The target is an inositol monophosphatase family protein from Actinomycetes, possibly a single domain of it.

Target sequence: MDGTANLVSGLPLCGVSLGLIERGTAVLGVIDLPFLQERYRAADGEGAYCAGQRIAPSPKTQLHDAIVAIGDYAVGDSAAERNLQRLEITRLLAARALRVRMLGSAAIDLAWVAAGRLDASIALSNHPWDMAAGVAIAREAGARVMAADGRPHEVASASTVTAAPGLAKEVLNLLRDSLKVAR

Starting minibinder sequence: MIEAKKGDRTFYASAEGASEEEEKRLEEILEKIKKEVSDDFSAEEIADLAEGLIDRLTESFYKIFLIKR

Predicted structure:
Amino acid sequence: MDGTANLVSGLPLCGVSLGLIERGTAVLGVIDLPFLQERYRAADGEGAYCAGQRIAPSPKTQLHDAIVAIGDYAVGDSAAERNLQRLEITRLLAARALRVRMLGSAAIDLAWVAAGRLDASIALSNHPWDMAAGVAIAREAGARVMAADGRPHEVASASTVTAAPGLAKEVLNLLRDSLKVAR
Amino acid sequence: MIEAKKGDRTFYASAEGASEEEEKRLEEILEKIKKEVSDDFSAEEIADLAEGLIDRLTESFYKIFLIKR
Repeated sequence: MDGTANLVSGLPLCGVSLGLIERGTAVLGVIDLPFLQERYRAADGEGAYCAGQRIAPSPKTQLHDAIVAIGDYAVGDSAAERNLQRLEITRLLAARALRVRMLGSAAIDLAWVAAGRLDASIALSNHPWDMAAGVAIAREAGARVMAADGRPHEVASASTVTAAPGLAKEVLNLLRDSLKVAR
Repeated sequence: MIEAKKGDRTFYASAEGASEEEEKRLEEILEKIKKEVSDDFSAEEIADLAEGLIDRLTESFYKIFLIKR
């Protein structure tokens, strides 16, 4: 699980998330980053906040200016196969983005896209308990939240892609391109 | 990786790196939220309740991490 390896190893990159899904939609999120002393919250219609200050995703429109987070590579059984697309995404990001980050925490990735510290994040596998809070916060901040194929994100979505609004198209194009080589 | 349901509301919680004991504490927090939240609680009121309960949990994580460092 993302964040578990960080905490066990003494890396202060982990979070606590609490989210509310109502009628299939993430409408409330709280993320606490205890070792970074940051707290994010959002409620539907109220905006998104960090420590009482309103947050918004970055205004960047060019992928070559973007810092993009990607989730951890798979480990264990079938990791090589599952990592084919993840490695291709990394290769494409190295060619197209300003920087790539692998922070090991879904909570941090989502909160920091919402706050404009990261410009996009890509998770190719996820669980609702990991994503609900961050999805609510990112949406309320004004970020685009999608499945990897560009469809609107739902609780049942297998993937979560979050991006500054001006970068969503280029991120989705990159993801589509990653499928053309993955085998 | 905790889920609690009440009507058309589903609460999800995650604590990255949580031990089995800490996961049980988080489950208790979600059940308390479920019991205390009525249909007429606003999302903002639920967020206030959740923040208070998360304060208690994350304070415990912070102390444990510092001791093990």

Every structure here was predicted, and every binding outcome was computed from the modelled interface rather than measured.

## Variant 1

F11I/E44R weakened predicted binding relative to the starting design, the first parent. On the binder's second strand, Phe11 had rested on target Leu20, whereas isoleucine met Leu18. On the second helix, Arg44 formed a salt bridge with target Glu46, but the backbone hydrogen bond to Arg41 disappeared. Either substitution could have been responsible.

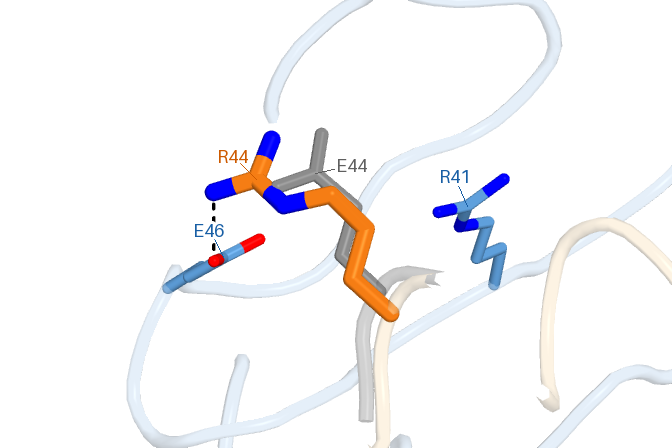
E44R beside target Arg41 and Glu46, with the old side chain gray, the new one orange and target residues blue. Each close-up shows one of several predicted models, with close polar atoms joined by dashes; the text follows the consensus of the predictions, so the two can differ.

## Variant 2

Predicted binding was also weaker with A13P/F65Y. Binder Pro13 gained contact with target Leu18, but proline lacks an amide hydrogen and may have distorted the strand. Near the end of the second helix, Tyr65 kept Phe65's contact with target Phe35 while losing Leu7 and Gly10.

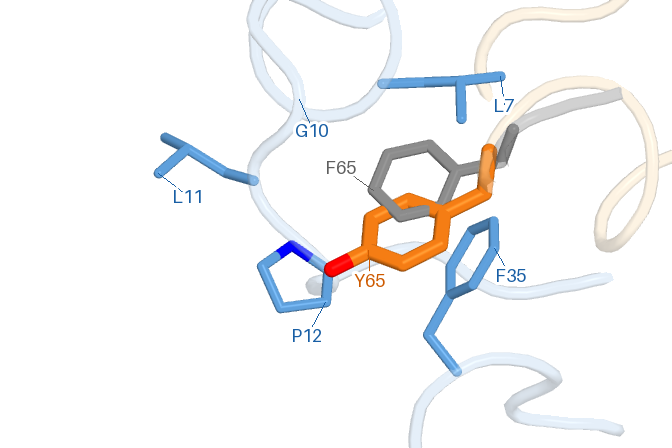
F65Y with target Leu7, Gly10 and Phe35.

## Variant 3

Y62D/F65Y left predicted binding about the same. Binder Asp62 gave up the tyrosine's packing against target Phe35, and Tyr65 lay against target Leu7 and Pro34. These contacts thus seemed adaptable, casting more suspicion on the proline in variant 2.

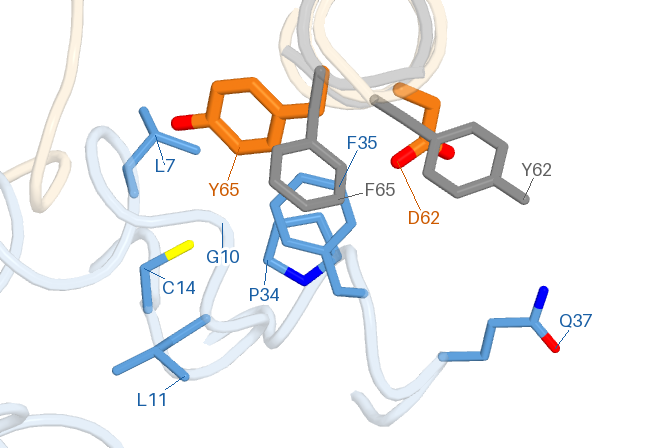
Y62D/F65Y with target Leu7, Pro34 and Phe35.

## Variant 4

With A47L/E51Y, both on the second helix, predicted binding weakened. Binder Leu47 added a hydrophobic contact with target Leu28. Tyr51 still packed against target Val30, Arg39 and Arg41 and made a backbone hydrogen bond to Arg39, but could not replace the glutamate's salt bridge to Arg41. Removing an acid beside these arginines was a plausible cost.

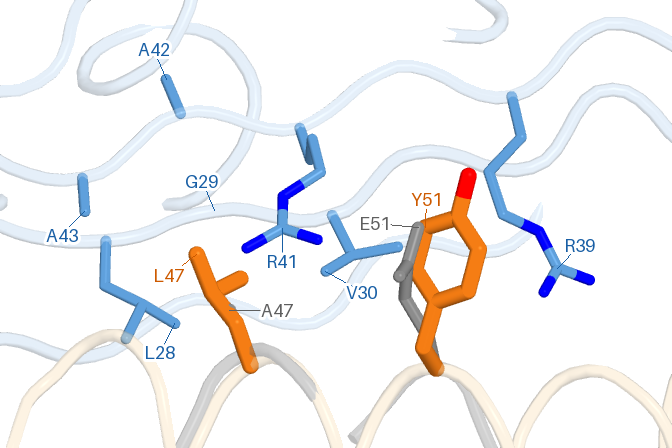
A47L/E51Y with target Leu28, Val30, Arg39 and Arg41.

## Variant 5

A13Y/D55E made predicted binding much weaker. Binder Tyr13 reached target Val16 and Leu18, where alanine had made little contact, while the first helix's Leu30 lost its hold on target Leu18. Binder Glu55 touched target Arg39 without the aspartate's salt bridge. Crowding and the lost charge pair may both have contributed.

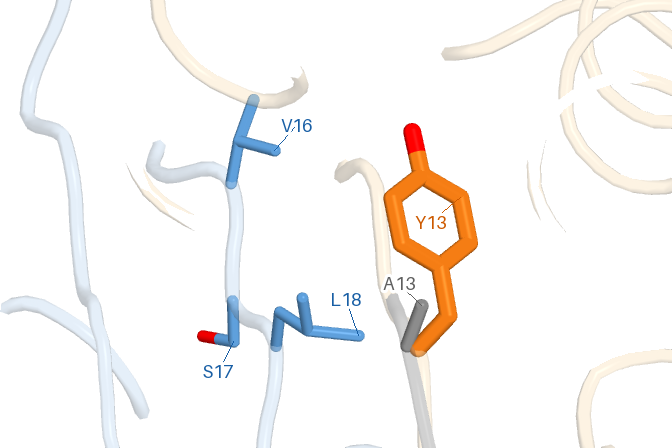
A13Y with target Val16, Ser17 and Leu18.

## Variant 6

R9Y/E51Y produced far weaker predicted binding. On the binder strand, Tyr9 kept the packing against target Leu20 and Glu22 but lost the salt bridge to Glu22. Binder Tyr51 again gave up the bridge to target Arg41, and this time lost Arg39 too. A second setback with E51Y suggested that the glutamate mattered.

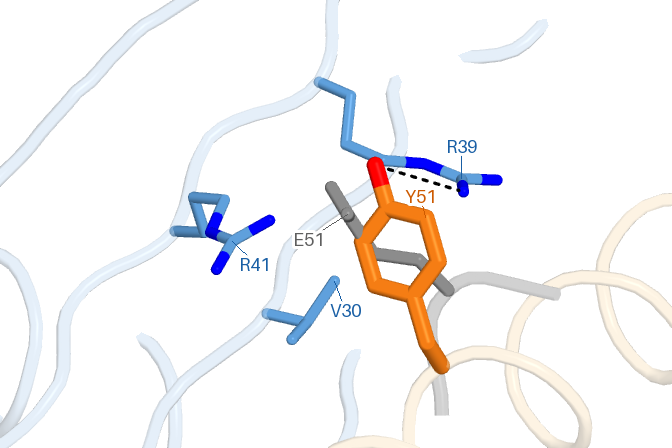
E51Y with target Val30, Arg39 and Arg41.

## Variant 7

Predicted binding was essentially unchanged by G17N/E44G. In the binder loop after the strand, Asn17 exchanged glycine's backbone hydrogen bond to target Thr4 for packing on Thr4 and Leu7. Binder Gly44 retained the backbone bond to target Arg41, so the glutamate side chain there appeared dispensable.

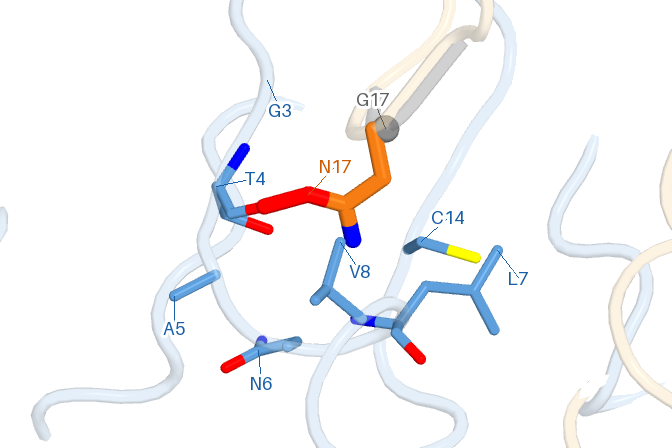
G17N with target Gly3, Thr4 and Leu7.

## Variant 8

For A13D/I46P, predicted binding was much weaker, and the binder could not be placed reliably enough to read contacts. In the parent, binder Ala13 lay near target Leu18 and Ile46 rested on target Leu28. A charge beside a hydrophobic surface or a proline within the helix could each have been disruptive.

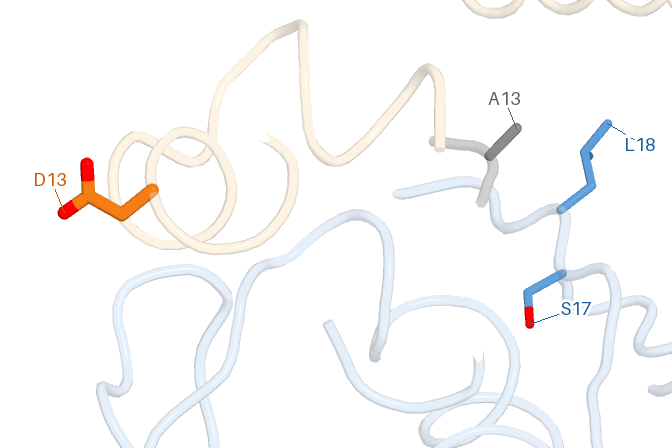
A13D, with the variant laid onto the parent's pose, beside target Ser17 and Leu18.

## Variant 9

M1G/S14K strengthened predicted binding and became the new parent. On the binder strand, Lys14 preserved the backbone pairing with target Ser17 and the packing on Trp129, and turned serine's hydrogen bond to Asp130 into a salt bridge. Glycine at the binder's N-terminus largely withdrew from target Trp129. The lysine's charge suited this acidic spot, though neither substitution was tested alone.

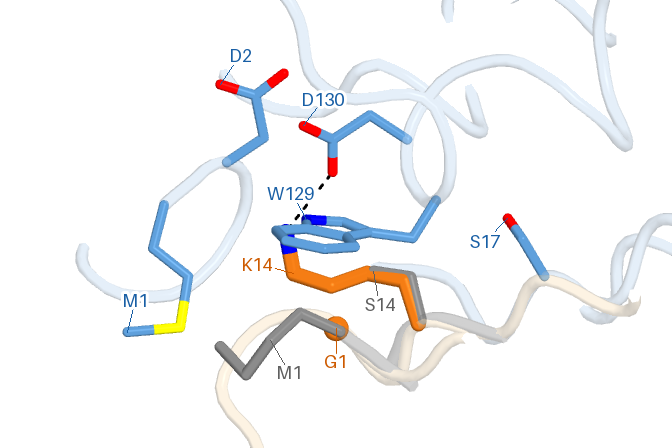
M1G/S14K with target Ser17, Trp129 and Asp130.

## Variant 10

T58I/F65I made no appreciable difference to predicted binding. Binder Ile58 contacted target Asp32 where threonine had met Pro34. Binder Ile65 lost target Phe35 and only grazed Leu7, suggesting that a ring there was not essential.

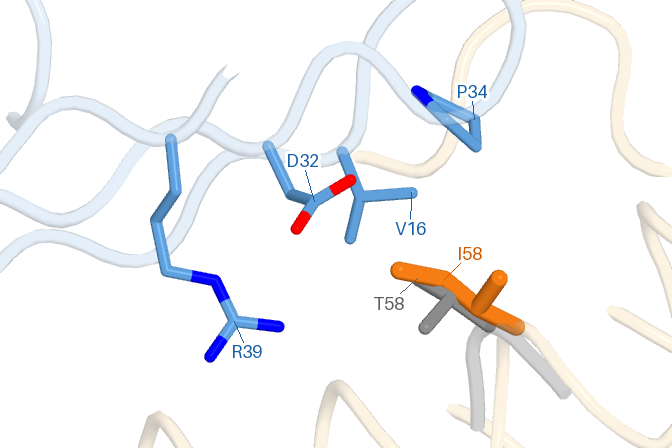
T58I with target Val16, Asp32 and Pro34.

## Variant 11

With A13Y/A47F, predicted binding stayed level. Binder Phe47 spread across target Leu28, Val30 and Arg41 through Ala43, a patch that alanine had scarcely reached. Binder Tyr13 again met target Val16 and Leu18, and binder Leu30 again lost that leucine. A gain may have offset a loss, or the tyrosine may have been harmless all along.

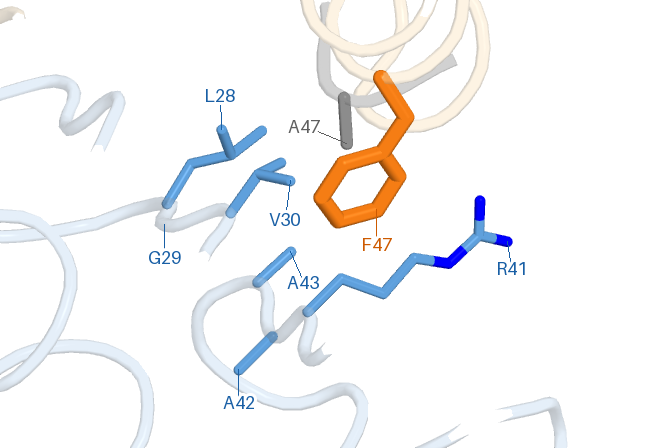
A47F with target Leu28, Val30, Arg41, Ala42 and Ala43.

## Variant 12

K14I/T58S gave predicted binding comparable to the parent's. Binder Ile14 lost the salt bridge to target Asp130 but kept the backbone pairing with Ser17 and the contact with Trp129. Binder Ser58 hydrogen-bonded to target Asp32. Unless that bond compensated, the lysine's charge mattered less than variant 9 had suggested.

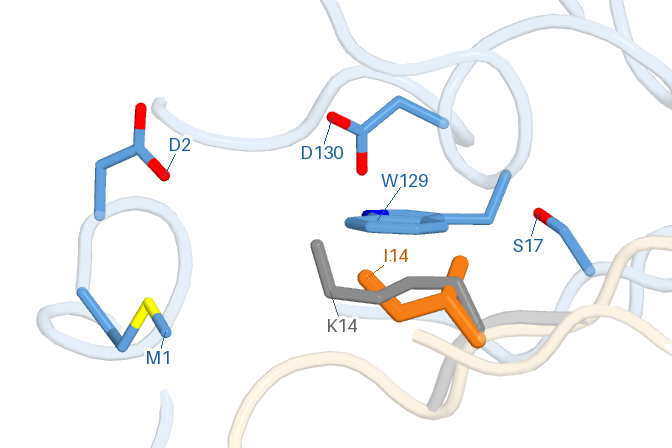
K14I with target Ser17, Trp129 and Asp130.

## Variant 13

Predicted binding grew stronger with A47L/F65W, and both substitutions were carried forward. Binder Leu47 packed against target Leu28, Gly29 and Arg41, while Trp65 kept target Leu7 and Phe35 and added Gly10. Better hydrophobic coverage at both ends of the helix was a likely explanation. The leucine's presence here also pointed to E51Y as the liability in variant 4.

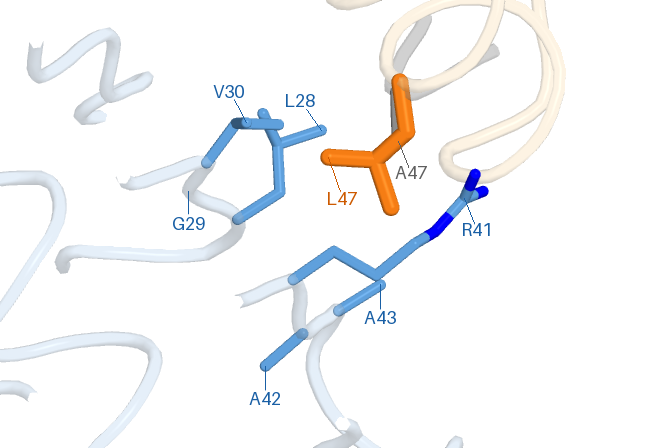
A47L with target Leu28, Gly29 and Arg41.

## Variant 14

R9Y/D55K had little effect on predicted binding. Binder Tyr9 again lost the salt bridge to target Glu22, and Lys55 replaced the bridge to target Arg39 with a like-charge contact. The contacts did not explain this tolerance, but it argued against either lost bridge alone accounting for variant 5 or 6.

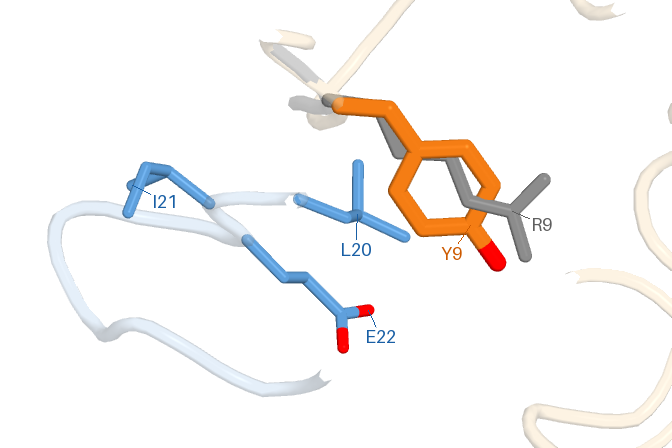
R9Y with target Leu20, Ile21 and Glu22.

## Variant 15

R9H/F61Y led to weaker predicted binding. Binder His9 kept its packing and made a hydrogen bond to target Glu22 in place of the salt bridge. On the helix, Tyr61 moved from target Leu7 to Cys14, Val16, Pro34 and Phe35. Since losing the bridge had just been tolerated, a hydroxyl in these nonpolar surroundings was a possible cause.

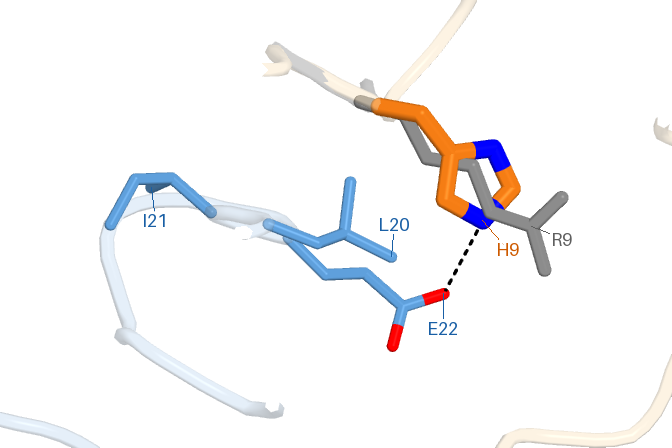
R9H with target Leu20, Ile21 and Glu22.

## Variant 16

Predicted binding held steady with E44D/L66M. Binder Asp44 formed a salt bridge with target Arg41, which glutamate had hardly touched, but also approached the like-charged Glu46. Binder Met66 lost the leucine's contact with target Phe35.

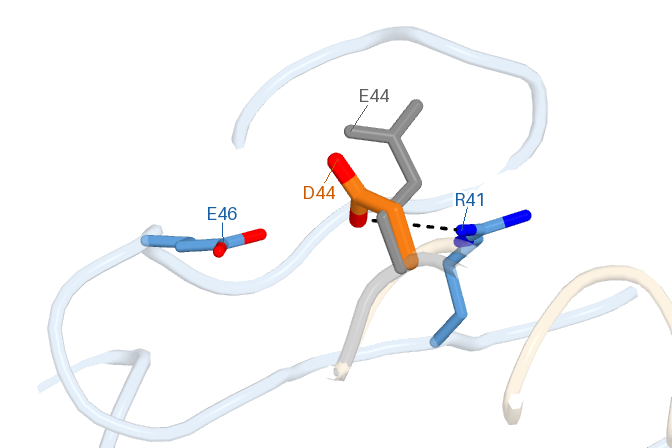
E44D with target Arg41 and Glu46.

## Variant 17

E16Y/D48R gave stronger predicted binding and was kept. At the end of the binder strand, Tyr16 surrendered the glutamate's hydrogen bonds to target Ser105 and nearby backbone, but retained the backbone pairing with Gly15. It added packing on target Ser17 and Ala107 and a hydrogen bond to Asp130, and removed a negative charge beside Asp2. Binder Arg48 traded a salt bridge with target Arg41 for a like-charge contact, so tyrosine seemed the likelier source of the gain, though it was not isolated.

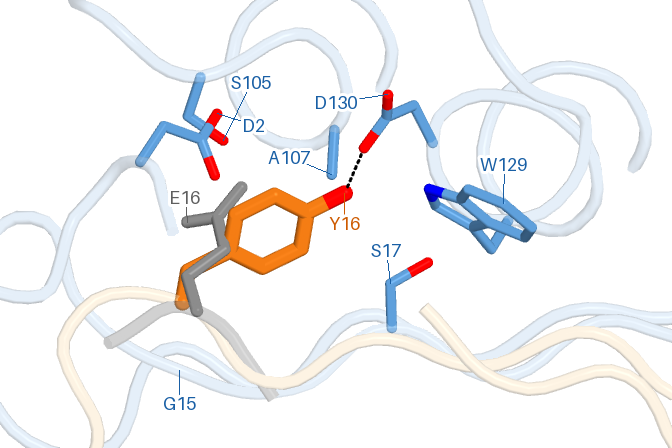
E16Y with target Asp2, Gly15, Ser17, Ser105, Ala107 and Asp130.

## The resulting design

The best design carried M1G/S14K/E16Y/A47L/D48R/F65W. Its predicted binding was far stronger than the starting design's, and its interface was modelled with confidence.

Final sequence: GIEAKKGDRTFYAKAYGASEEEEKRLEEILEKIKKEVSDDFSAEEILRLAEGLIDRLTESFYKIWLIKR

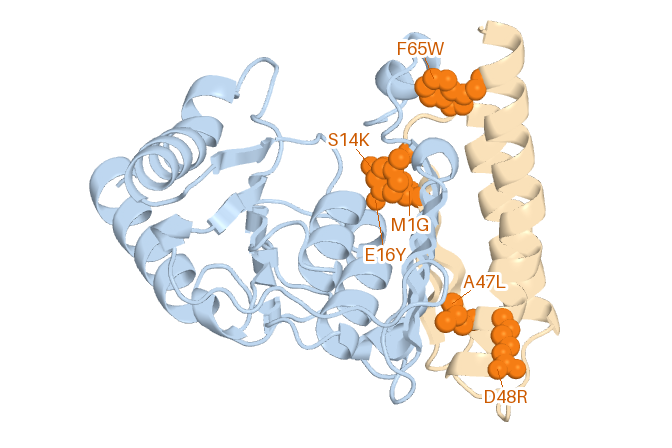
The final complex, with the target pale blue, the binder pale orange and side chains that differ from the start as orange spheres.

## What the target wants

The predictions favored a binder strand whose residues 8, 10, 12, 14 and 16 paired through their backbones with target Arg23, Ile21, Gly19, Ser17 and Gly15. Along it, binder Phe11 covered target Leu20, and Tyr12, never varied, lay against target Pro128 and Trp129. Near the target's acidic Asp2 and Asp130, the preferred binder residues were tyrosine at 16 and lysine at 14, with isoleucine tolerated at 14.

They also favored a hydrophobic helix face: binder Leu47 by target Val30 and Arg41, the unvaried Ile54 over target Val16 and Leu18, and Phe61 and Trp65 near target Phe35. Binder Glu51, facing target Arg39 and Arg41, appeared to be the charge most worth keeping. Binder positions 9, 44, 48 and 55 could lose their original charge in at least one variant without weakening predicted binding.

Tyrosine at binder position 51 was the clearest thing to avoid. Proline at 13 or 46, aspartate at 13 and tyrosine at 61 were also suspect, although each was tried only alongside another substitution.